# Mutating a minibinder against RuvC

The binder covers a largely helical face of bacterial RuvC, the endonuclease that resolves Holliday junctions. This surface has a hydrophobic centre bordered by charged and polar side chains. The binder, 82 residues long, lays its second helix across it, with its third and fourth helices at one edge.

Target sequence: MKILGIDPGYGRCGIAVVEKENGRETLLHSACIETSAKKEFPERLAKVIKECSLLIKKHRPDVMALEKLFFTKNQKTAMRVAEVRGAIISEATKHSLPVHEYTPNEIKSAVASSGNASKQQVAAMLKLLLKIEKEVKYDDEWDAIAVAMTHLAVDRATTPRTKNLT

Starting binder: NSEEEEENAGLTPREKLIKRGMLEFLFDRLVRSIREQGKELTEETFEEALEVLRDKASEAFSEKQVNNMFRTLRNFFKEYMQ

Folding the sequences together gives this model.
Amino acid sequence: MKILGIDPGYGRCGIAVVEKENGRETLLHSACIETSAKKEFPERLAKVIKECSLLIKKHRPDVMALEKLFFTKNQKTAMRVAEVRGAIISEATKHSLPVHEYTPNEIKSAVASSGNASKQQVAAMLKLLLKIEKEVKYDDEWDAIAVAMTHLAVDRATTPRTKNLT
Amino acid sequence: NSEEEEENAGLTPREKLIKRGMLEFLFDRLVRSIREQGKELTEETFEEALEVLRDKASEAFSEKQVNNMFRTLRNFFKEYMQ
Repeated sequence: MKILGIDPGYGRCGIAVVEKENGRETLLHSACIETSAKKEFPERLAKVIKECSLLIKKHRPDVMALEKLFFTKNQKTAMRVAEVRGAIISEATKHSLPVHEYTPNEIKSAVASSGNASKQQVAAMLKLLLKIEKEVKYDDEWDAIAVAMTHLAVDRATTPRTKNLT
Repeated sequence: NSEEEEENAGLTPREKLIKRGMLEFLFDRLVRSIREQGKELTEETFEEALEVLRDKASEAFSEKQVNNMFRTLRNFFKEYMQ
């Protein structure tokens, strides 16, 4: 099973590709899509969608895992992020890619065994699970890895334990 | 047990499920690591692997958080070996 994890945004958008095969979890790719604040929203959106489309074509994931939007104090920013999320979902649908959504609390519980986990604790747990050897610069990239692993945790919890771990 | 129940207080059923699934990944990784070293899976080799994990986890998690995690992993070990 191959999961495309997305932390949606238009200034920074976290992306990750995680694979579970033969009982092994591997980080195949992760990055942060960055767009210029000097560009207008439509161009920033177009860049995010183009890069998502390229990743879907390259990695051929089985599902997309996406963080659920919660409203913030900045309503204008929240509306723009919702527009980005809608466009990402539309792009996944073009590729017949099922989309699963997870709340921030679900993601924190999955990666840190606590709903109040810090970003540092989330990152530390992901390092233990995935043997991440590269430097991850942005929290957005960690969040994308975390949401992909959250989907795998749901799958693991509904699958009987194998006695032949390799 | 009462410590696991207290730690899980306020979590939804779905959040509890996800938390369990993540700790099952960690357990699976520990078992695989022991076997890749050419060791048999025993209580002794499992406890040795837990101490290695403690050193790494202590960089970000408190002693209480690590002890709670290890209690769950030991329960998985008992279930696995039955």

Every structure and outcome described here comes from computational prediction, not measurement. Mutations always refer to the binder.

Round 1. M22F/E24L alters the second helix, where Met22 rests against the target's Ala110, Val111, Leu129 and Met149, and Glu24 forms salt bridges with its Arg156 and Arg161. Predicted affinity rises, and this becomes the best design so far. Phe22 trades Ala110 for the target's Thr150 and Ala153, while Leu24 lies against Arg156 without a salt bridge. Added nonpolar contact may be responsible, but neither mutation can be credited alone.

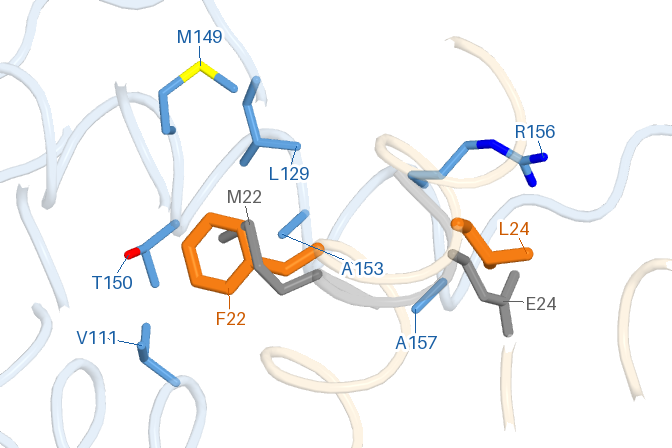
M22F/E24L, with old side chains gray, new ones orange and target residues blue, including Val111, Leu129, Met149 and Arg156. Each close-up shows one of several predicted models, with close polar atoms joined by dashes; the text counts only contacts that most of the models share.

Round 2. R14Q replaces an arginine that forms a salt bridge with the target's Glu106, hydrogen-bonds to the backbone of Glu101 and touches Tyr102. The design ranks about level and is set aside. Gln14 keeps only the Tyr102 contact, suggesting that the polar bonds add little, as is common where water competes for them.

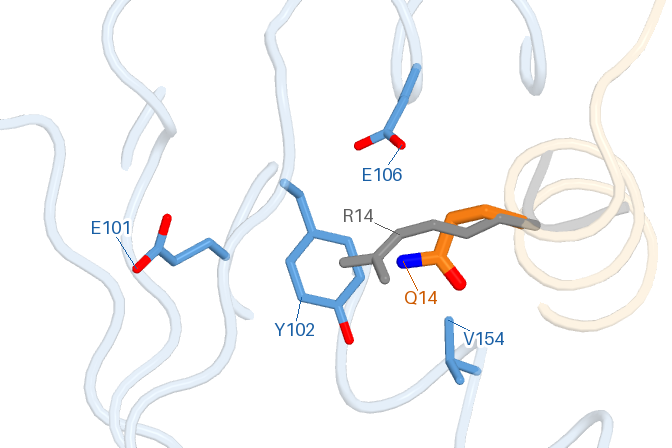
R14Q beside the target's Glu101, Tyr102 and Glu106.

Round 3. F25M changes a second-helix residue that sits among the target's Glu25, Leu129, Met149, Leu152, Ala153 and Arg156. The modelled interface improves, making M22F/E24L/F25M the best design so far. Met25 touches the same residues, so the contacts do not explain the gain. A flexible hydrophobic chain may fit this site more comfortably than a rigid ring.

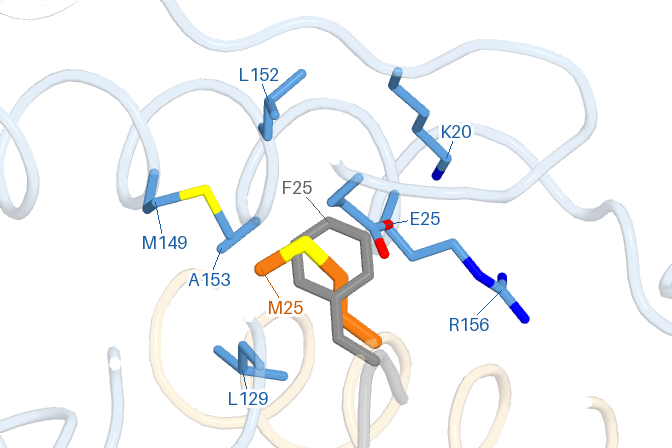
F25M among the target's Glu25, Leu129, Met149, Leu152, Ala153 and Arg156.

Round 4. M69L, in the fourth helix, swaps a residue that touches the target's Met125. Predicted affinity holds steady, and Met69 stays. The shorter, branched leucine makes no lasting contact with the target, so the original contact is probably minor.

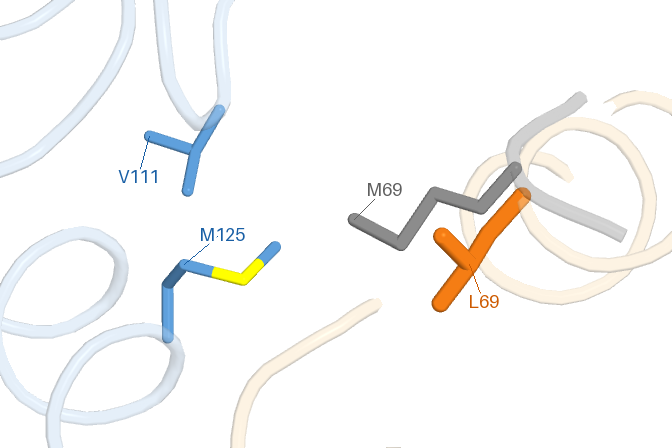
M69L near the target's Val111 and Met125.

Round 5. L11F/R32N changes loop residue Leu11, which lies on the target's Ser109 and Ser113, and second-helix Arg32, which hydrogen-bonds to the target backbone at Asn22 and Gly23, close to the like-charged Arg24. The ranking hardly moves, and neither mutation is kept. Phe11 only grazes the target's Ala112, and Asn32 retains the Gly23 bond. Any relief of charge repulsion may be offset by lost contacts.

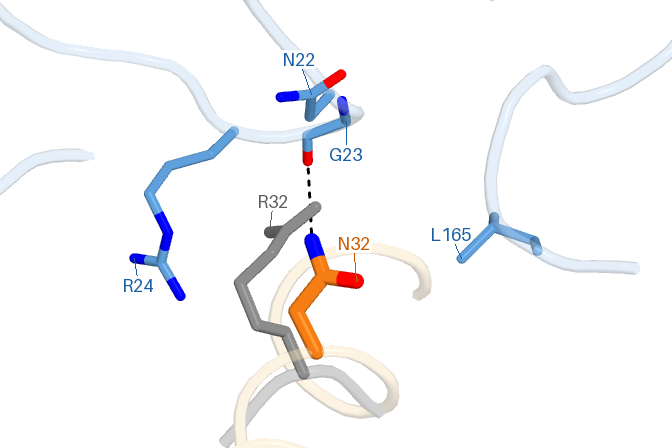
R32N with the target's Asn22, Gly23 and Arg24.

Round 6. R29K/R32D replaces Arg29, a second-helix residue hydrogen-bonded to the target backbone at Leu128 and Leu129, along with Arg32, the neighbour of the target's Arg24. Predicted affinity is similar, so both arginines remain. Lys29 touches the leucines without bonding to them, and Asp32 just brushes the target's Gly23 and Arg24. Aspartate may be too short to exploit the opposite charge.

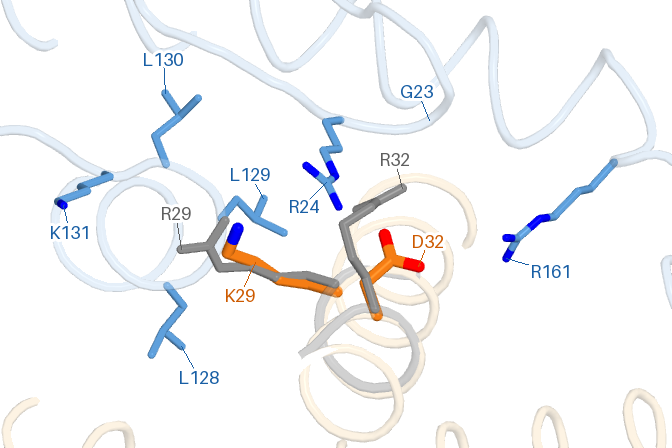
R29K/R32D with the target's Gly23, Arg24, Leu128 and Leu129.

Round 7. L11T puts a small polar residue in place of the leucine on the target's Ser109 and Ser113. The design ranks alongside the best design so far and is not adopted. Thr11 has no persistent target contact, which suggests that this loop position contributes little.

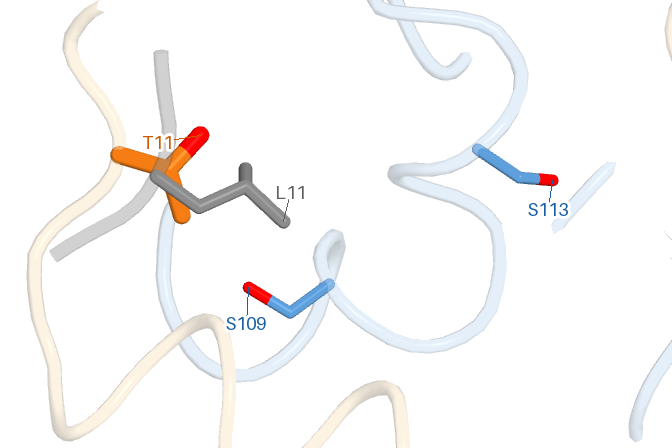
L11T near the target's Ser109 and Ser113.

Round 8. R14Q/F22M removes the salt bridge to the target's Glu106 and restores methionine where Phe22 meets its Val111, Leu129, Met149, Thr150 and Ala153. Predicted affinity is essentially unchanged, and the pair is dropped. Gln14 touches Glu106, while Met22 reaches Ala110, Met149, Thr150 and Ala153. Since R14Q alone was neutral earlier, the aromatic ring appears dispensable in this background.

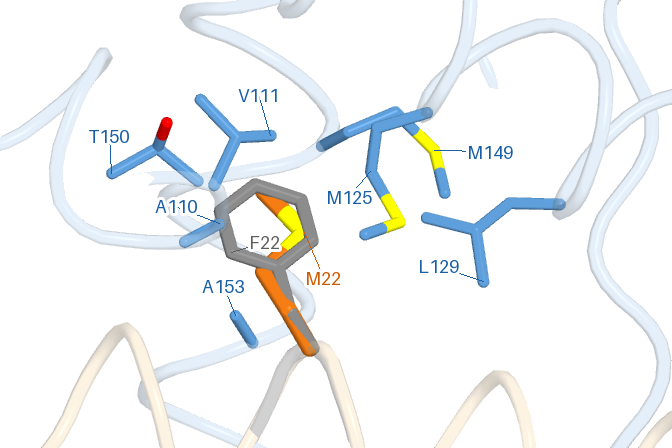
F22M among the target's Ala110, Val111, Leu129, Met149, Thr150 and Ala153.

Round 9. R14A/F61Y trims the arginine paired with the target's Glu106 and adds a hydroxyl to Phe61, a loop residue against its Val111, Gln121, Ala124 and Met125. The modelled interface is no better or worse, and neither is carried forward. Ala14 scarcely meets Glu106. Tyr61 gives up the hydrophobic contacts but hydrogen-bonds to the Gln121 backbone, possibly an even trade.

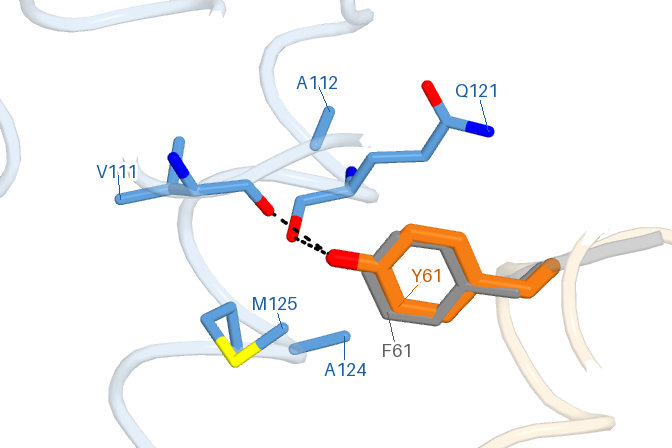
F61Y with the target's Val111, Gln121, Ala124 and Met125.

Round 10. R14Q/A60S again removes the arginine beside the target's Glu106, and changes third-helix Ala60, which has a backbone hydrogen bond with the target's Gln121. The ranking stays level, so both are discarded. Gln14 only skims Tyr102 and Glu106. Ser60 preserves the bond, as expected for one that does not need its side chain.

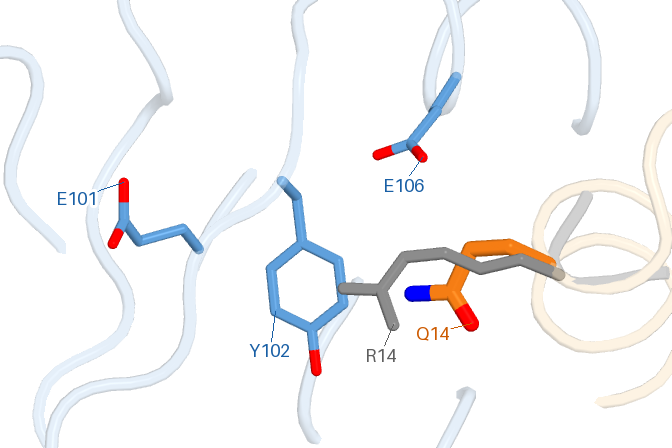
R14Q next to the target's Glu101, Tyr102 and Glu106.

Round 11. E15M/E36K replaces two second-helix glutamates: Glu15 touches the target's Glu106 and Ser109, and Glu36 forms a salt bridge with its Arg24. Predicted affinity shows no clear shift, and the glutamates stay. Met15 adds contact with the target's Asn105, while Lys36 loses touch with the target. Either the effects cancel or both are small.

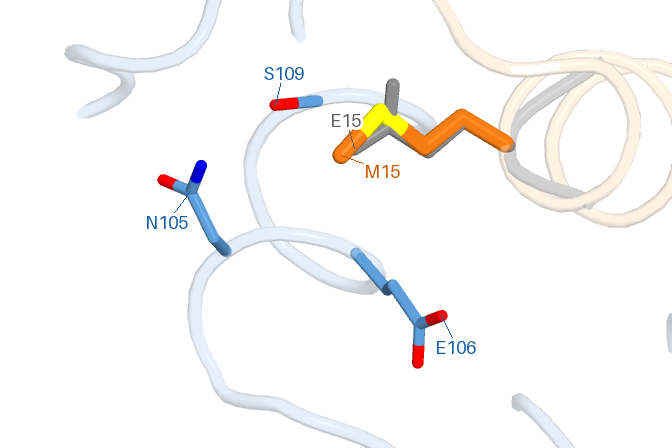
E15M with the target's Asn105, Glu106 and Ser109.

Round 12. Q65T shortens a fourth-helix residue that hydrogen-bonds to the target's Gln121. The design ranks much as before and is not retained. Thr65 bonds to the target's Ser113 instead, so one polar partner seems to substitute for another.

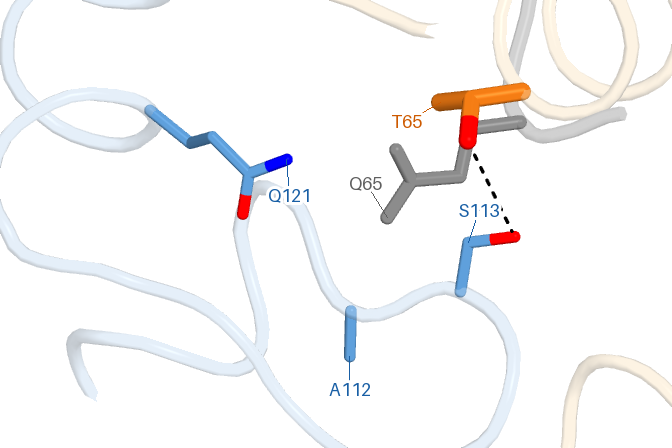
Q65T near the target's Ala112, Ser113 and Gln121.

Round 13. E7D/E15Q changes first-helix Glu7, which just reaches the target's Ser113, and Glu15, which lies against its Glu106 and Ser109. Predicted affinity remains comparable, and both are left behind. Asp7 is equally marginal. Gln15 adds a hydrogen bond to Ser109, perhaps worth no more than the bond to water it would replace.

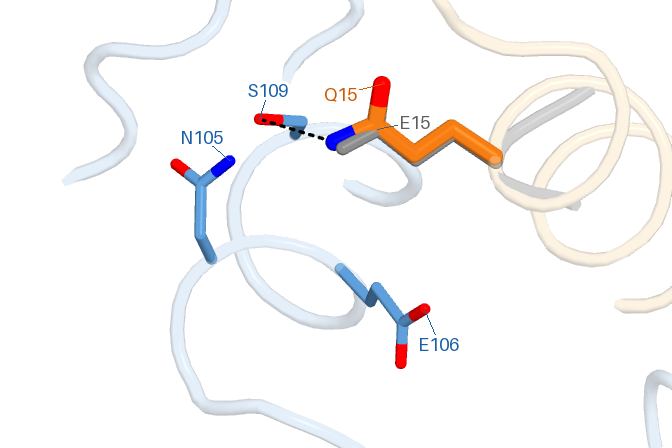
E15Q beside the target's Asn105, Glu106 and Ser109.

Round 14. R14K/R29K exchanges the arginines that bond to the target's Glu101 and Glu106 and to its Leu128 and Leu129, respectively. The modelled interface is equally good, and the best design so far stands. Both lysines reproduce those polar bonds here, probably because they too offer a long chain with a positive, hydrogen-donating tip.

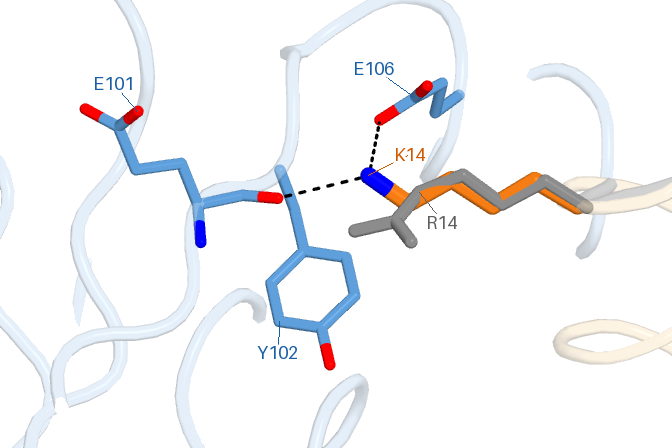
R14K with the target's Glu101, Tyr102 and Glu106.

Round 15. R14F substitutes an aromatic ring for the arginine at the target's Glu101, Tyr102 and Glu106. Predicted affinity neither rises nor falls appreciably, and Arg14 stays. Phe14 lacks the polar bonds but touches Tyr102, Glu106 and the target's Val154. With glutamine, alanine and lysine also tolerated, this position appears undemanding.

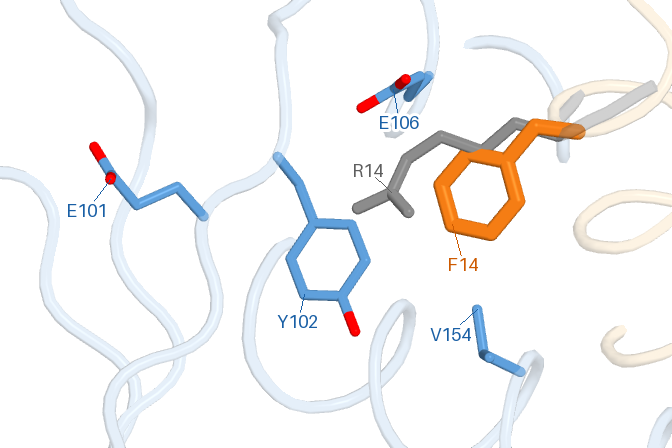
R14F among the target's Glu101, Tyr102, Glu106 and Val154.

Round 16. K19N/R32K changes second-helix Lys19, which touches the target's Ala110 and hydrogen-bonds to Ser113, and Arg32, bonded to the target's Asn22 and Gly23. The design ranks on a par and is set aside. Asn19 bonds to the Ser109 backbone, while Lys32 keeps the Asn22 bond and touches the target's Gly23 and Leu165. These polar contacts seem interchangeable.

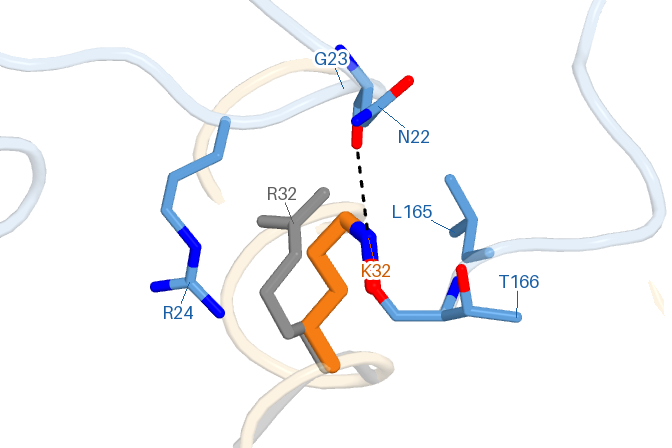
R32K with the target's Asn22, Gly23, Arg24 and Leu165.

Round 17. L24M/E36K replaces the leucine against the target's Arg156 and the glutamate paired with its Arg24. Predicted affinity changes little, and neither mutation is kept. Met24 touches Arg156 and extends to the target's Ala157, while Lys36 again makes no stable contact. Either hydrophobic residue seems able to lie along Arg156, whose stem is nonpolar.

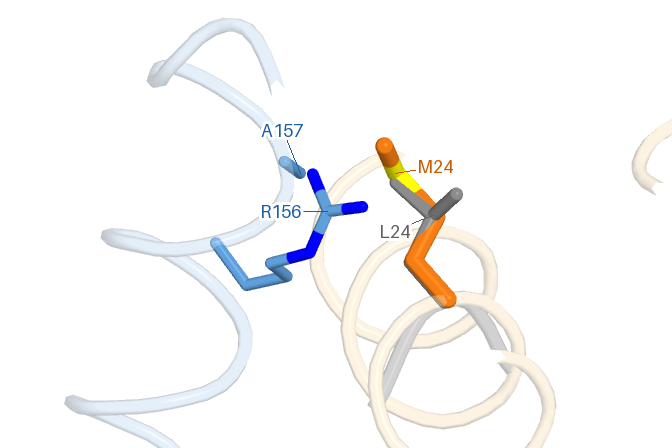
L24M beside the target's Arg156 and Ala157.

The best design overall is M22F/E24L/F25M, from round 3. It ranks far higher than the starting binder, and its interface is predicted with confidence.

Final binder: NSEEEEENAGLTPREKLIKRGFLLMLFDRLVRSIREQGKELTEETFEEALEVLRDKASEAFSEKQVNNMFRTLRNFFKEYMQ

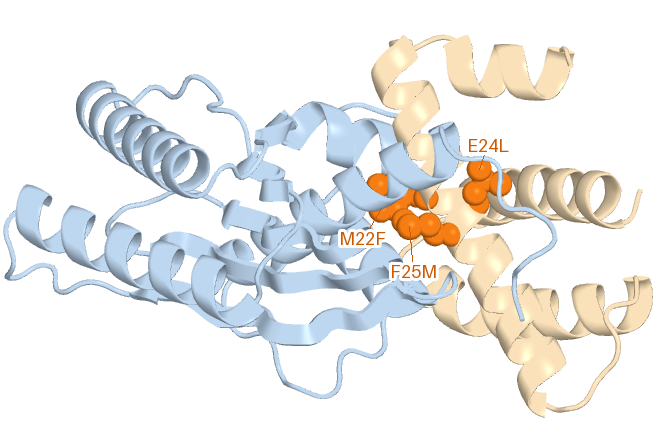
The whole final complex, with the target pale blue, the binder pale orange and the side chains that differ from the start as orange spheres.

The predictions favor a hydrophobic stretch of the binder's second helix over the target's Val111, Leu129, Met149, Leu152 and Ala153. At binder position 25 they prefer methionine to phenylalanine, the only gain traced to a single mutation. Position 22 accepts phenylalanine or methionine, and position 24 takes leucine or methionine against the target's Arg156. The binder's Ile18, Leu26 and Leu53 add nonpolar contacts, and its Asp28 forms a salt bridge with Arg156, but these were never varied.

Around this centre, binder positions 11, 14, 15, 19, 29, 32, 36, 60, 61, 65 and 69 tolerate the substitutions tried, though many were tested only in pairs. No mutation ranks clearly lower, so the cautions are modest. The predictions favor avoiding phenylalanine at position 25 and, less certainly, glutamate at position 24, and they give no reason to count on extra hydrogen bonds or charge swaps at the rim.